The target is an antibiotic biosynthesis monooxygenase from Roseobacteraceae. Its site is a largely helical surface that runs through a loop into a strand, and the binder is an antibody Fv. All structures and outcomes here are computed predictions and may not reflect real binding.

Target: MAVLVIAELKTAYERRDTLLEFVQTLAAHSRAEPGCLSYRPMLDVDQAGTIVIVEKWQSAAALEAHGQTAHMADFKAELGGVEVSIETFDIANPS

Starting binder: VH: QVQLQESGPGLVKPSETLSLTCSISGVSVSSLLWSWIRQSPGKGLEWIGYITRSRRTFYNPSLKSRLTISVDTSKNQFSLKITSVTAADTAVYYCASPSPEPGDGFAYWGQGTPVTVSS VL: EIVLTQSPATLSVSPGGRASLSCRASQSIFIDLSWYQQKPGQAPRLVIYGTSNRATDISPRFSGSRSGTDFNLTISRMQSGDFAVYFCQQFLVAPLTFGQGTKLEIK

Modelled complex:
Amino acid sequence: MAVLVIAELKTAYERRDTLLEFVQTLAAHSRAEPGCLSYRPMLDVDQAGTIVIVEKWQSAAALEAHGQTAHMADFKAELGGVEVSIETFDIANPS
Amino acid sequence: QVQLQESGPGLVKPSETLSLTCSISGVSVSSLLWSWIRQSPGKGLEWIGYITRSRRTFYNPSLKSRLTISVDTSKNQFSLKITSVTAADTAVYYCASPSPEPGDGFAYWGQGTPVTVSS
Amino acid sequence: EIVLTQSPATLSVSPGGRASLSCRASQSIFIDLSWYQQKPGQAPRLVIYGTSNRATDISPRFSGSRSGTDFNLTISRMQSGDFAVYFCQQFLVAPLTFGQGTKLEIK
Repeated sequence: MAVLVIAELKTAYERRDTLLEFVQTLAAHSRAEPGCLSYRPMLDVDQAGTIVIVEKWQSAAALEAHGQTAHMADFKAELGGVEVSIETFDIANPS
Repeated sequence: QVQLQESGPGLVKPSETLSLTCSISGVSVSSLLWSWIRQSPGKGLEWIGYITRSRRTFYNPSLKSRLTISVDTSKNQFSLKITSVTAADTAVYYCASPSPEPGDGFAYWGQGTPVTVSS
Repeated sequence: EIVLTQSPATLSVSPGGRASLSCRASQSIFIDLSWYQQKPGQAPRLVIYGTSNRATDISPRFSGSRSGTDFNLTISRMQSGDFAVYFCQQFLVAPLTFGQGTKLEIK
């Protein structure tokens, strides 16, 4: 069962560009992981300080392995003051 | 092997500044995230703040205006200052760090140093 | 801030028995929860990180699990060295927060 993740990162607008640099580094490493089907950071057009990351993972096990990587640890350490919201959804494999 | 050791005065007068140092061996102070954590009598553990590998500092909002965490690479140390201390700052203070391996959790701890704020 | 609520406050278990300690997060923290053991006069010791991974030199008698925002630490075949206070801690985002502790004592 593939997994869809929607992560919202809300910060003050003046801090958004710094956070985006960390998100872009995270995305590059995450795309190279086994089981990462896609990893798409996006800017919210209506909420200037909000970055949304839409992720697809081959399995829950792949997502859990992602959560234990060094690049996730490095990224999470820089999130102080950022409001984090994470939703996960099991999805049928695309055909 | 990574080892951490706290040092500093055990007694600090109210309104003065608490200053602590954590000496690090077995790894460069520049290579890990470093955190201060305290434990008061009858309370659980309280995170004070940390400095990341990118050298950004993050502080507990309840203490933020009074805190400074800094690094001294020449001595392989990092430090904590808390200004304007009160009896509420009486605690055992620990320095701590996650493992250099992947995974989140404070794998390395100093032995702890008790600090009392008293007239 | 993310609040971690541990239960029970005190758990009495006979040697050789099985202990189950609970930690509930106030919001989703995914898998980013650690467990620490602390004996009197000592620093905390990391037992479990990332919900279910044992730290270095931790007995396989210790295991961690998650259901949503509910996390459990299970200790099987309790030995004398396992009686201590246990804390959970979230490592998702600063400010990092700890549970208030569960004292695991001999019955």

Residues are numbered sequentially along each chain, with binder residues marked heavy or light. Each variant is compared with the template, the best design up to that point.

## Heavy Thr52Ser

Q: Heavy Thr52, in CDR-H2, rests against target Ala77 and Glu78 and hydrogen-bonds to the latter. Would Thr52Ser be a step backward?

A: No, a predicted step forward, and it becomes the template. Serine keeps the hydrogen bond but gives up the packing, suggesting that threonine's methyl group is a tight fit.

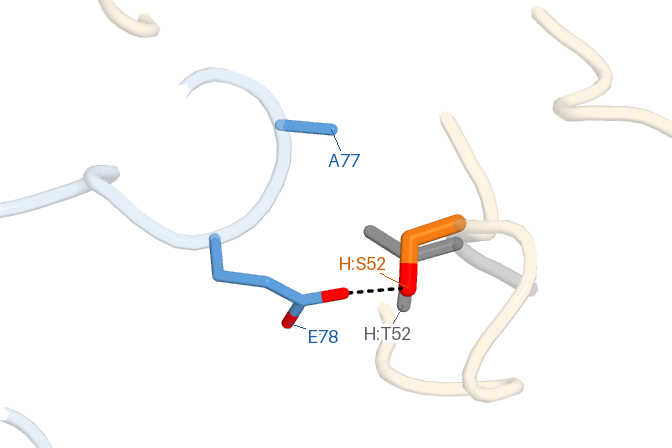
Heavy Thr52Ser beside target Ala77 and Glu78, with the old side chain gray, the new one orange and the target's residues blue. Throughout, dashed lines are the polar contacts of just the one model drawn; the description keeps to bonds found in a majority of the models.

## Heavy Phe58Leu

Q: Heavy Phe58 lies against target Glu78 and Gly80. Assume Phe58Leu is introduced. Is binding predicted to drop?

A: Yes, sharply. The binder has no reliable placement. A flat ring probably covers this helix end and loop better than branched leucine can.

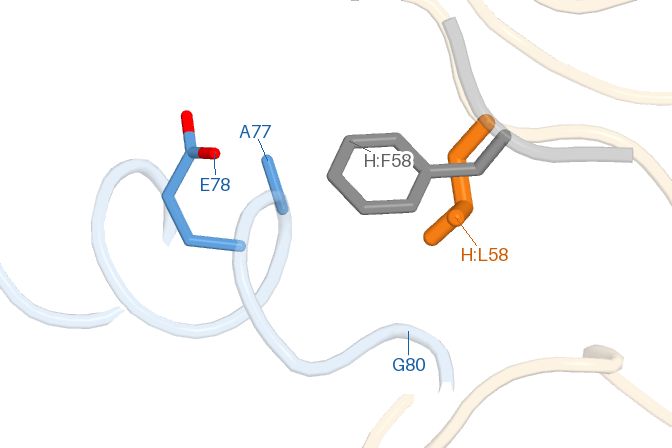
Heavy Phe58Leu with target Ala77, Glu78 and Gly80.

## Heavy Ser52Arg

Q: Heavy Ser52 hydrogen-bonds to target Glu78. Might you tell me whether Ser52Arg makes a weaker binder?

A: Yes, a far weaker one, by prediction. No trustworthy pose emerges. Arginine's charge suits glutamate, but its bulk probably does not fit.

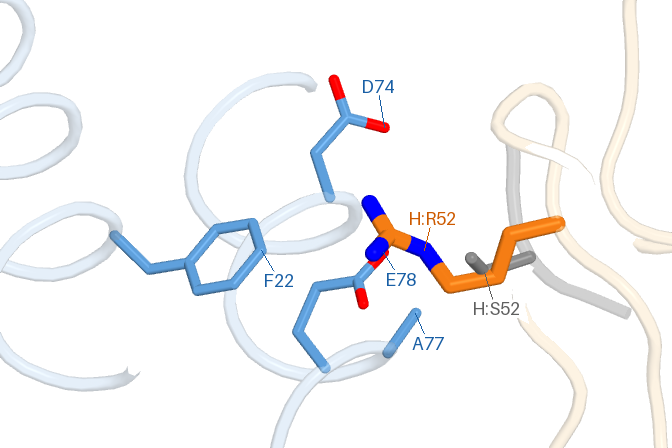
Heavy Ser52Arg overlaid on the template's pose, with target Phe22, Asp74, Ala77 and Glu78.

## Heavy Ser52Ala

Q: Heavy Ser52Ala removes the hydroxyl that bonds to target Glu78. Is this variant likely to gain or lose affinity?

A: Likely neither; predicted affinity holds, and serine stays. Alanine only grazes Ala77 and Glu78, while light Ser28 gains a hydrogen bond to the backbone of target Ile86. Small size may matter more here than the hydroxyl.

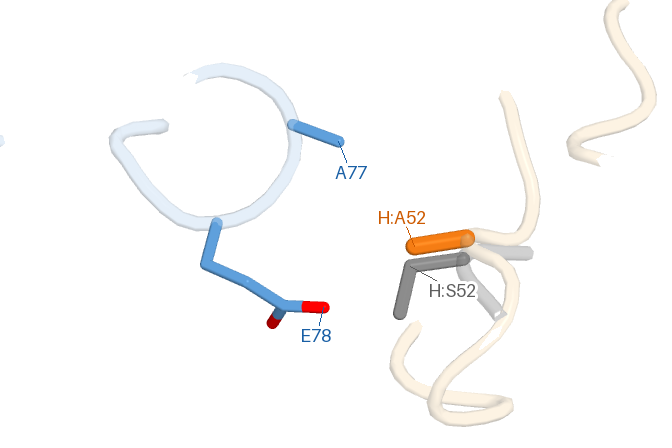
Heavy Ser52Ala with target Ala77 and Glu78.

## Light Asn53Ser

Q: Light Asn53, in CDR-L2, just brushes target Gln68. Would Asn53Ser set the binder back?

A: No, the prediction is more like standing still, and asparagine stays. Serine hydrogen-bonds to Gln68, but the bond may be too exposed to water to add much.

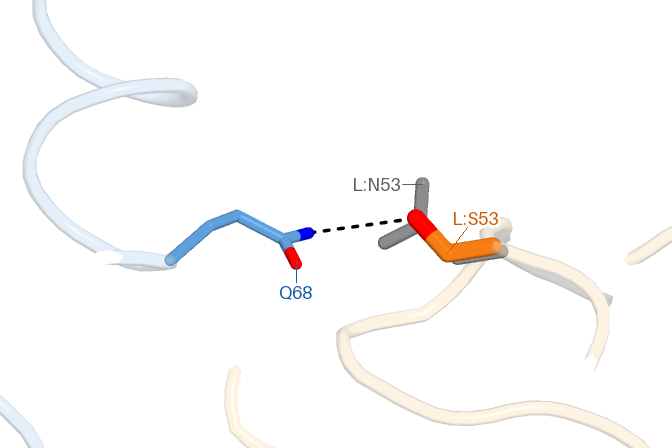
Light Asn53Ser with target Gln68.

## Light Leu92Gln

Q: Light Leu92, in CDR-L3, nestles against target Val84 and Ile86. With Leu92Gln, is binding predicted to drop?

A: Yes, so leucine stays. Glutamine merely skims Lys76, Leu79 and Ile86, and target Val84 loses its contacts with light Gln27 and light Val93. A polar amide seems a poor match for this hydrophobic strand.

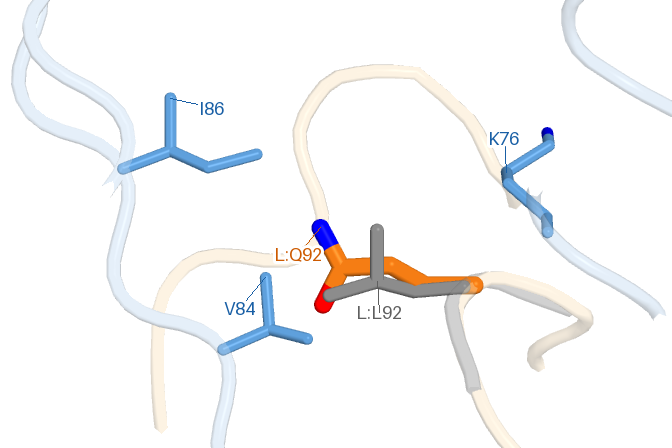
Light Leu92Gln with target Lys76, Val84 and Ile86.

## Heavy Ser54Lys

Q: Heavy Ser54 hydrogen-bonds to target Glu78. Does Ser54Lys make a weaker binder?

A: Not weaker; predicted to be stronger, in fact, and this becomes the template. Lysine lies against Phe22 and Glu78, and heavy Arg56 gains a hydrogen bond to the Glu78 backbone. The long side chain probably helps by reaching the aromatic ring while bringing positive charge near the acid.

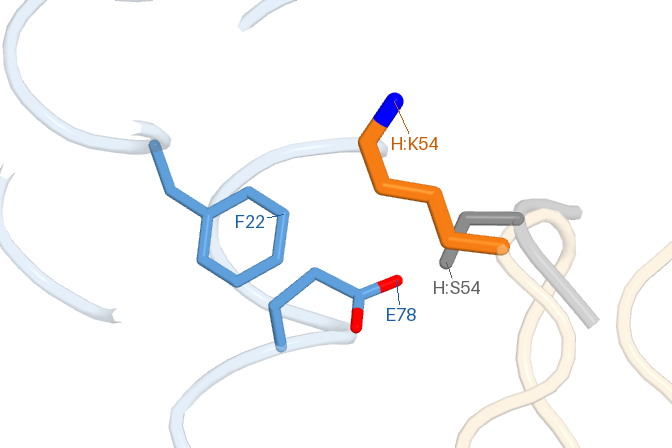
Heavy Ser54Lys with target Phe22 and Glu78.

## Heavy Leu33Thr

Q: Heavy Leu33, in CDR-H1, makes only glancing contact with target Ala77. Is Leu33Thr likely to gain or lose affinity?

A: It is predicted to lose affinity and is set aside. Threonine touches Ala77 just as faintly. Light Gly50 loses its backbone hydrogen bond to target Gln68, while light Ser28 gains one to the target Ile86 backbone. These contacts do not clearly explain the decline.

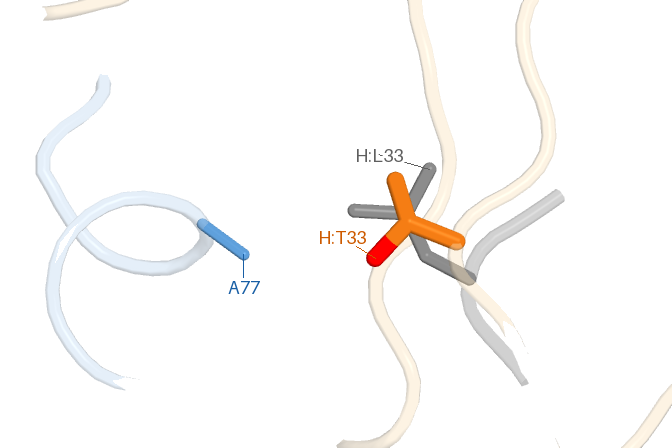
Heavy Leu33Thr with target Ala77.

## Heavy Tyr50Phe

Q: Heavy Tyr50 presses on target Ala77 and hydrogen-bonds to its backbone. Would Tyr50Phe be a step backward?

A: Yes, predicted binding worsens, so tyrosine stays. The ring still meets Ala77, but the hydrogen bond is gone, as is the one from heavy Arg56 to the target Glu78 backbone. The hydroxyl probably anchors CDR-H2 on the helix.

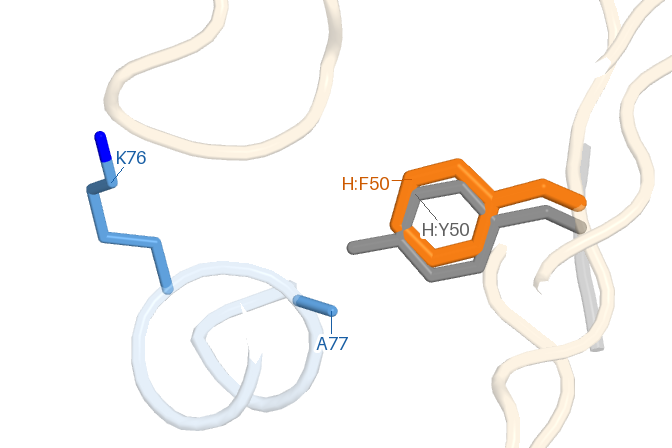
Heavy Tyr50Phe with target Lys76 and Ala77.

## Light Asn53His

Q: In the current template, light Asn53 hydrogen-bonds to target Gln68. Assume Asn53His is introduced. Is binding predicted to drop?

A: No, it stays level, and the template is unchanged. Histidine leans on Gln68 instead. Heavy Arg56 and light Gly50 each lose a hydrogen bond, light Ser28 gains one, and heavy Arg56 nears the like-charged target Arg15, all with little net effect.

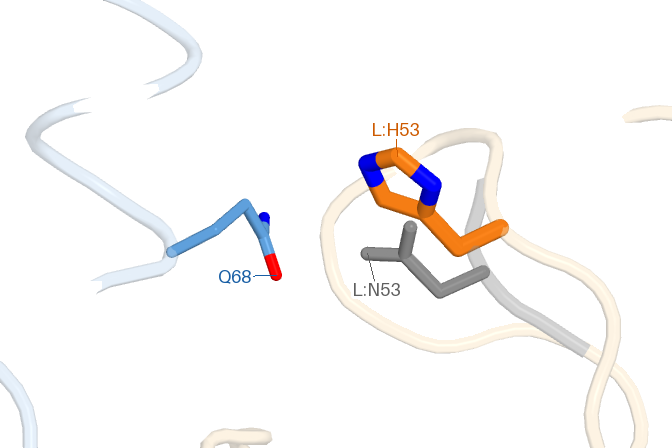
Light Asn53His with target Gln68.

## Light Asp32His

Q: Light Asp32, in CDR-L1, lies against target Lys76 and forms a salt bridge with it. Might Asp32His make a weaker binder?

A: No, a stronger one is predicted, and it becomes the template. Histidine contacts both Gly67 and Lys76 and hydrogen-bonds to the lysine, which also gains a hydrogen bond from the light Phe91 backbone. Filling the space beside the glycine while keeping Lys76 bonded apparently outweighs the lost salt bridge.

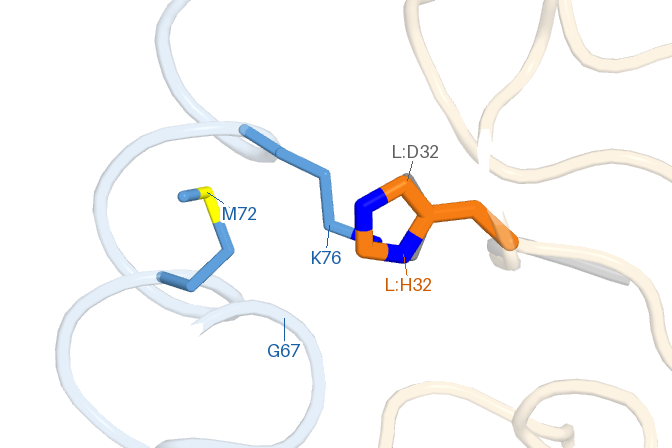
Light Asp32His with target Gly67, Met72 and Lys76.

## Heavy Ser52Arg with the current template

Q: Heavy Ser52 still bonds to target Glu78. With heavy Lys54 and light His32 present, is Ser52Arg likely to gain or lose affinity?

A: A large loss is predicted, and serine stays. Again the binder finds no dependable pose, consistent with too little room for arginine.

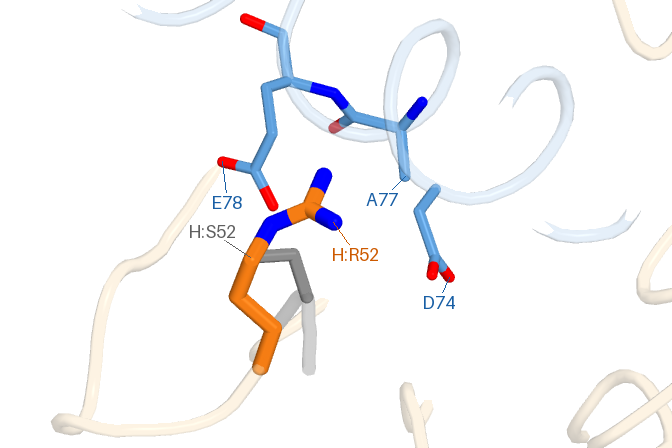
Heavy Ser52Arg overlaid on the template's pose, with target Asp74, Ala77 and Glu78.

## Heavy Lys54Ser

Q: Heavy Lys54 rests on target Phe22 and Glu78. Would Lys54Ser, which restores the starting residue, be a step backward?

A: Yes, a long one in the prediction, so lysine stays. The binder shifts, serine makes no consistent contact, and heavy Arg56 loses its hold on Phe22 and Glu78. Serine bonded to Glu78 in earlier templates, so its effect seems to depend on the other residues present.

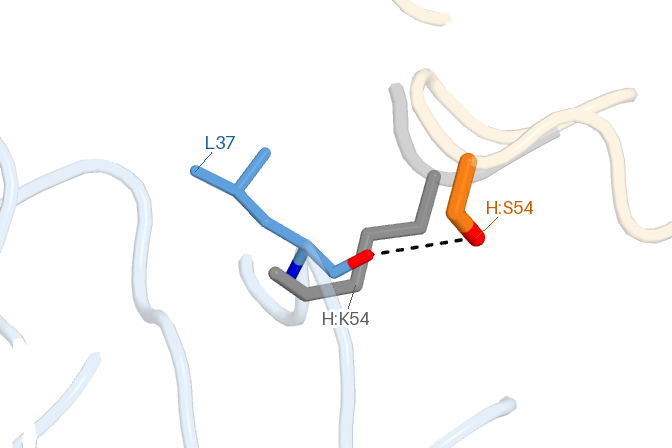
Heavy Lys54Ser with target Leu37, the template overlaid on the variant's pose.

## Light Asn53Lys

Q: Light Asn53 hydrogen-bonds to target Gln68. With Asn53Lys, is binding predicted to drop?

A: No, it is predicted to stay level, and asparagine is kept. Lysine lies along Gln68 without the hydrogen bond. This position appears to accept polar side chains of quite different sizes.

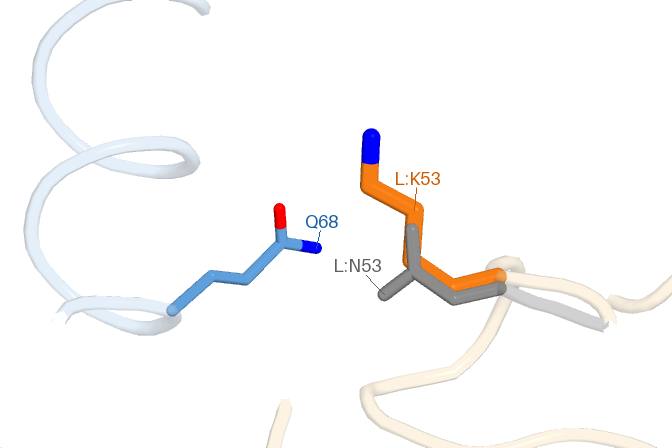
Light Asn53Lys with target Gln68.

## Heavy Arg56Val

Q: Heavy Arg56 lies against target Phe22, forms a salt bridge with Glu78 and hydrogen-bonds to that residue's backbone. Does Arg56Val make a weaker binder?

A: Yes, much weaker in the prediction, so arginine stays. Valine scarcely reaches Glu78 and the binder moves. Light Ile31 slips off target Glu64 and Gln68, and light Gly50 loses its bond to Gln68. Arginine's reach and charge probably steady both chains on the target.

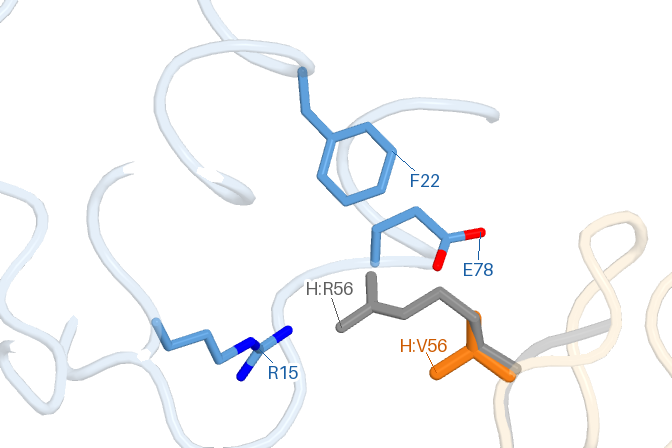
Heavy Arg56Val with target Arg15, Phe22 and Glu78.

## Light Leu92Val

Q: Light Leu92 sits on target Val84 and Ile86. Is Leu92Val likely to gain or lose affinity?

A: It is predicted to lose a great deal, and leucine stays. Valine only brushes Lys76, Leu79 and Val84, and light Gly50 loses its bond to target Gln68. Together with the glutamine result, this suggests a need for both hydrophobicity and length.

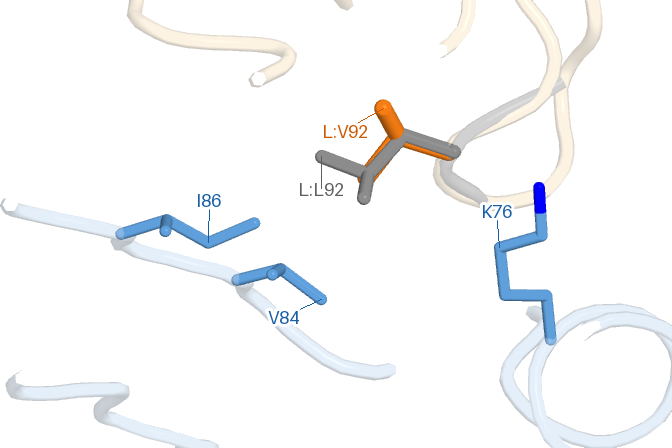
Light Leu92Val with target Lys76, Val84 and Ile86.

## Heavy Arg56Tyr

Q: Heavy Arg56 engages target Phe22 and Glu78. Would Arg56Tyr set the binder back?

A: Yes, predicted binding worsens greatly, and the template stands. Tyrosine lands against target Arg31 instead, and light Gly50 and light Asn53 lose their hydrogen bonds to target Gln68. Bulk apparently cannot replace arginine's charged grip on Glu78.

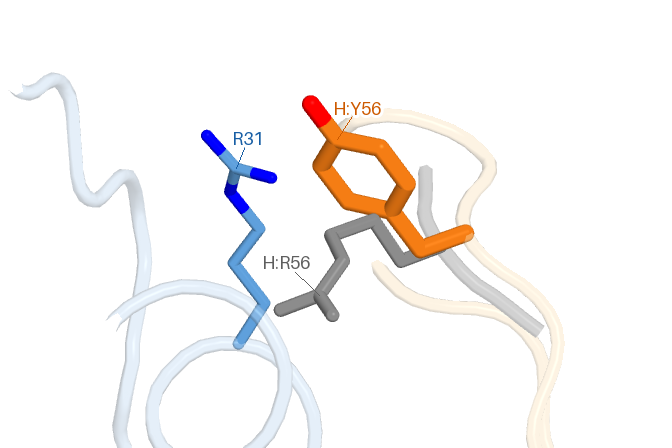
Heavy Arg56Tyr with target Arg31, the template overlaid on the variant's pose.

The best design overall carries heavy Thr52Ser, heavy Ser54Lys and light Asp32His. It is predicted to bind far better than the starting binder, with a confidently modelled interface.

Final binder: VH: QVQLQESGPGLVKPSETLSLTCSISGVSVSSLLWSWIRQSPGKGLEWIGYISRKRRTFYNPSLKSRLTISVDTSKNQFSLKITSVTAADTAVYYCASPSPEPGDGFAYWGQGTPVTVSS VL: EIVLTQSPATLSVSPGGRASLSCRASQSIFIHLSWYQQKPGQAPRLVIYGTSNRATDISPRFSGSRSGTDFNLTISRMQSGDFAVYFCQQFLVAPLTFGQGTKLEIK

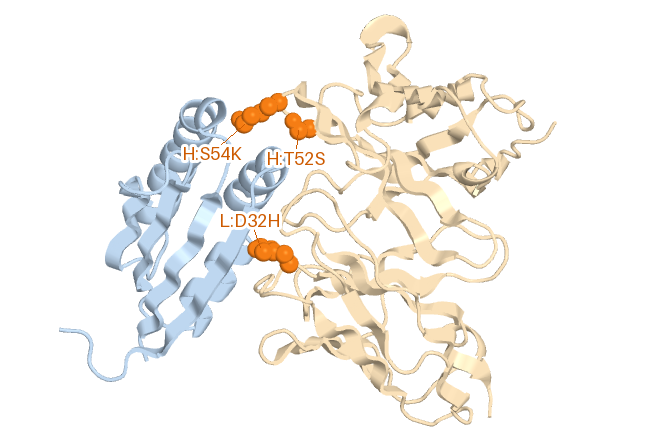
The whole final complex, with the target pale blue, the binder pale orange and the side chains that differ from the start as orange spheres.

The predictions favor a heavy chain built around target Phe22, Ala77 and Glu78. That means long, positive side chains at heavy 54 and 56, a small one at heavy 52, tyrosine with its hydroxyl at heavy 50 and an aromatic ring at heavy 58. Heavy 33 does better as leucine than threonine, for unclear reasons.

On the light chain, they favor histidine at 32, against target Gly67 and Lys76, and leucine at 92, against target Val84 and Ile86. Light 53 tolerates every polar residue tried. The substitutions to avoid are those that crowd heavy 52, remove the charge and reach of heavy 54 or 56, strip the hydroxyl from heavy 50 or the ring from heavy 58, or make light 92 shorter or polar.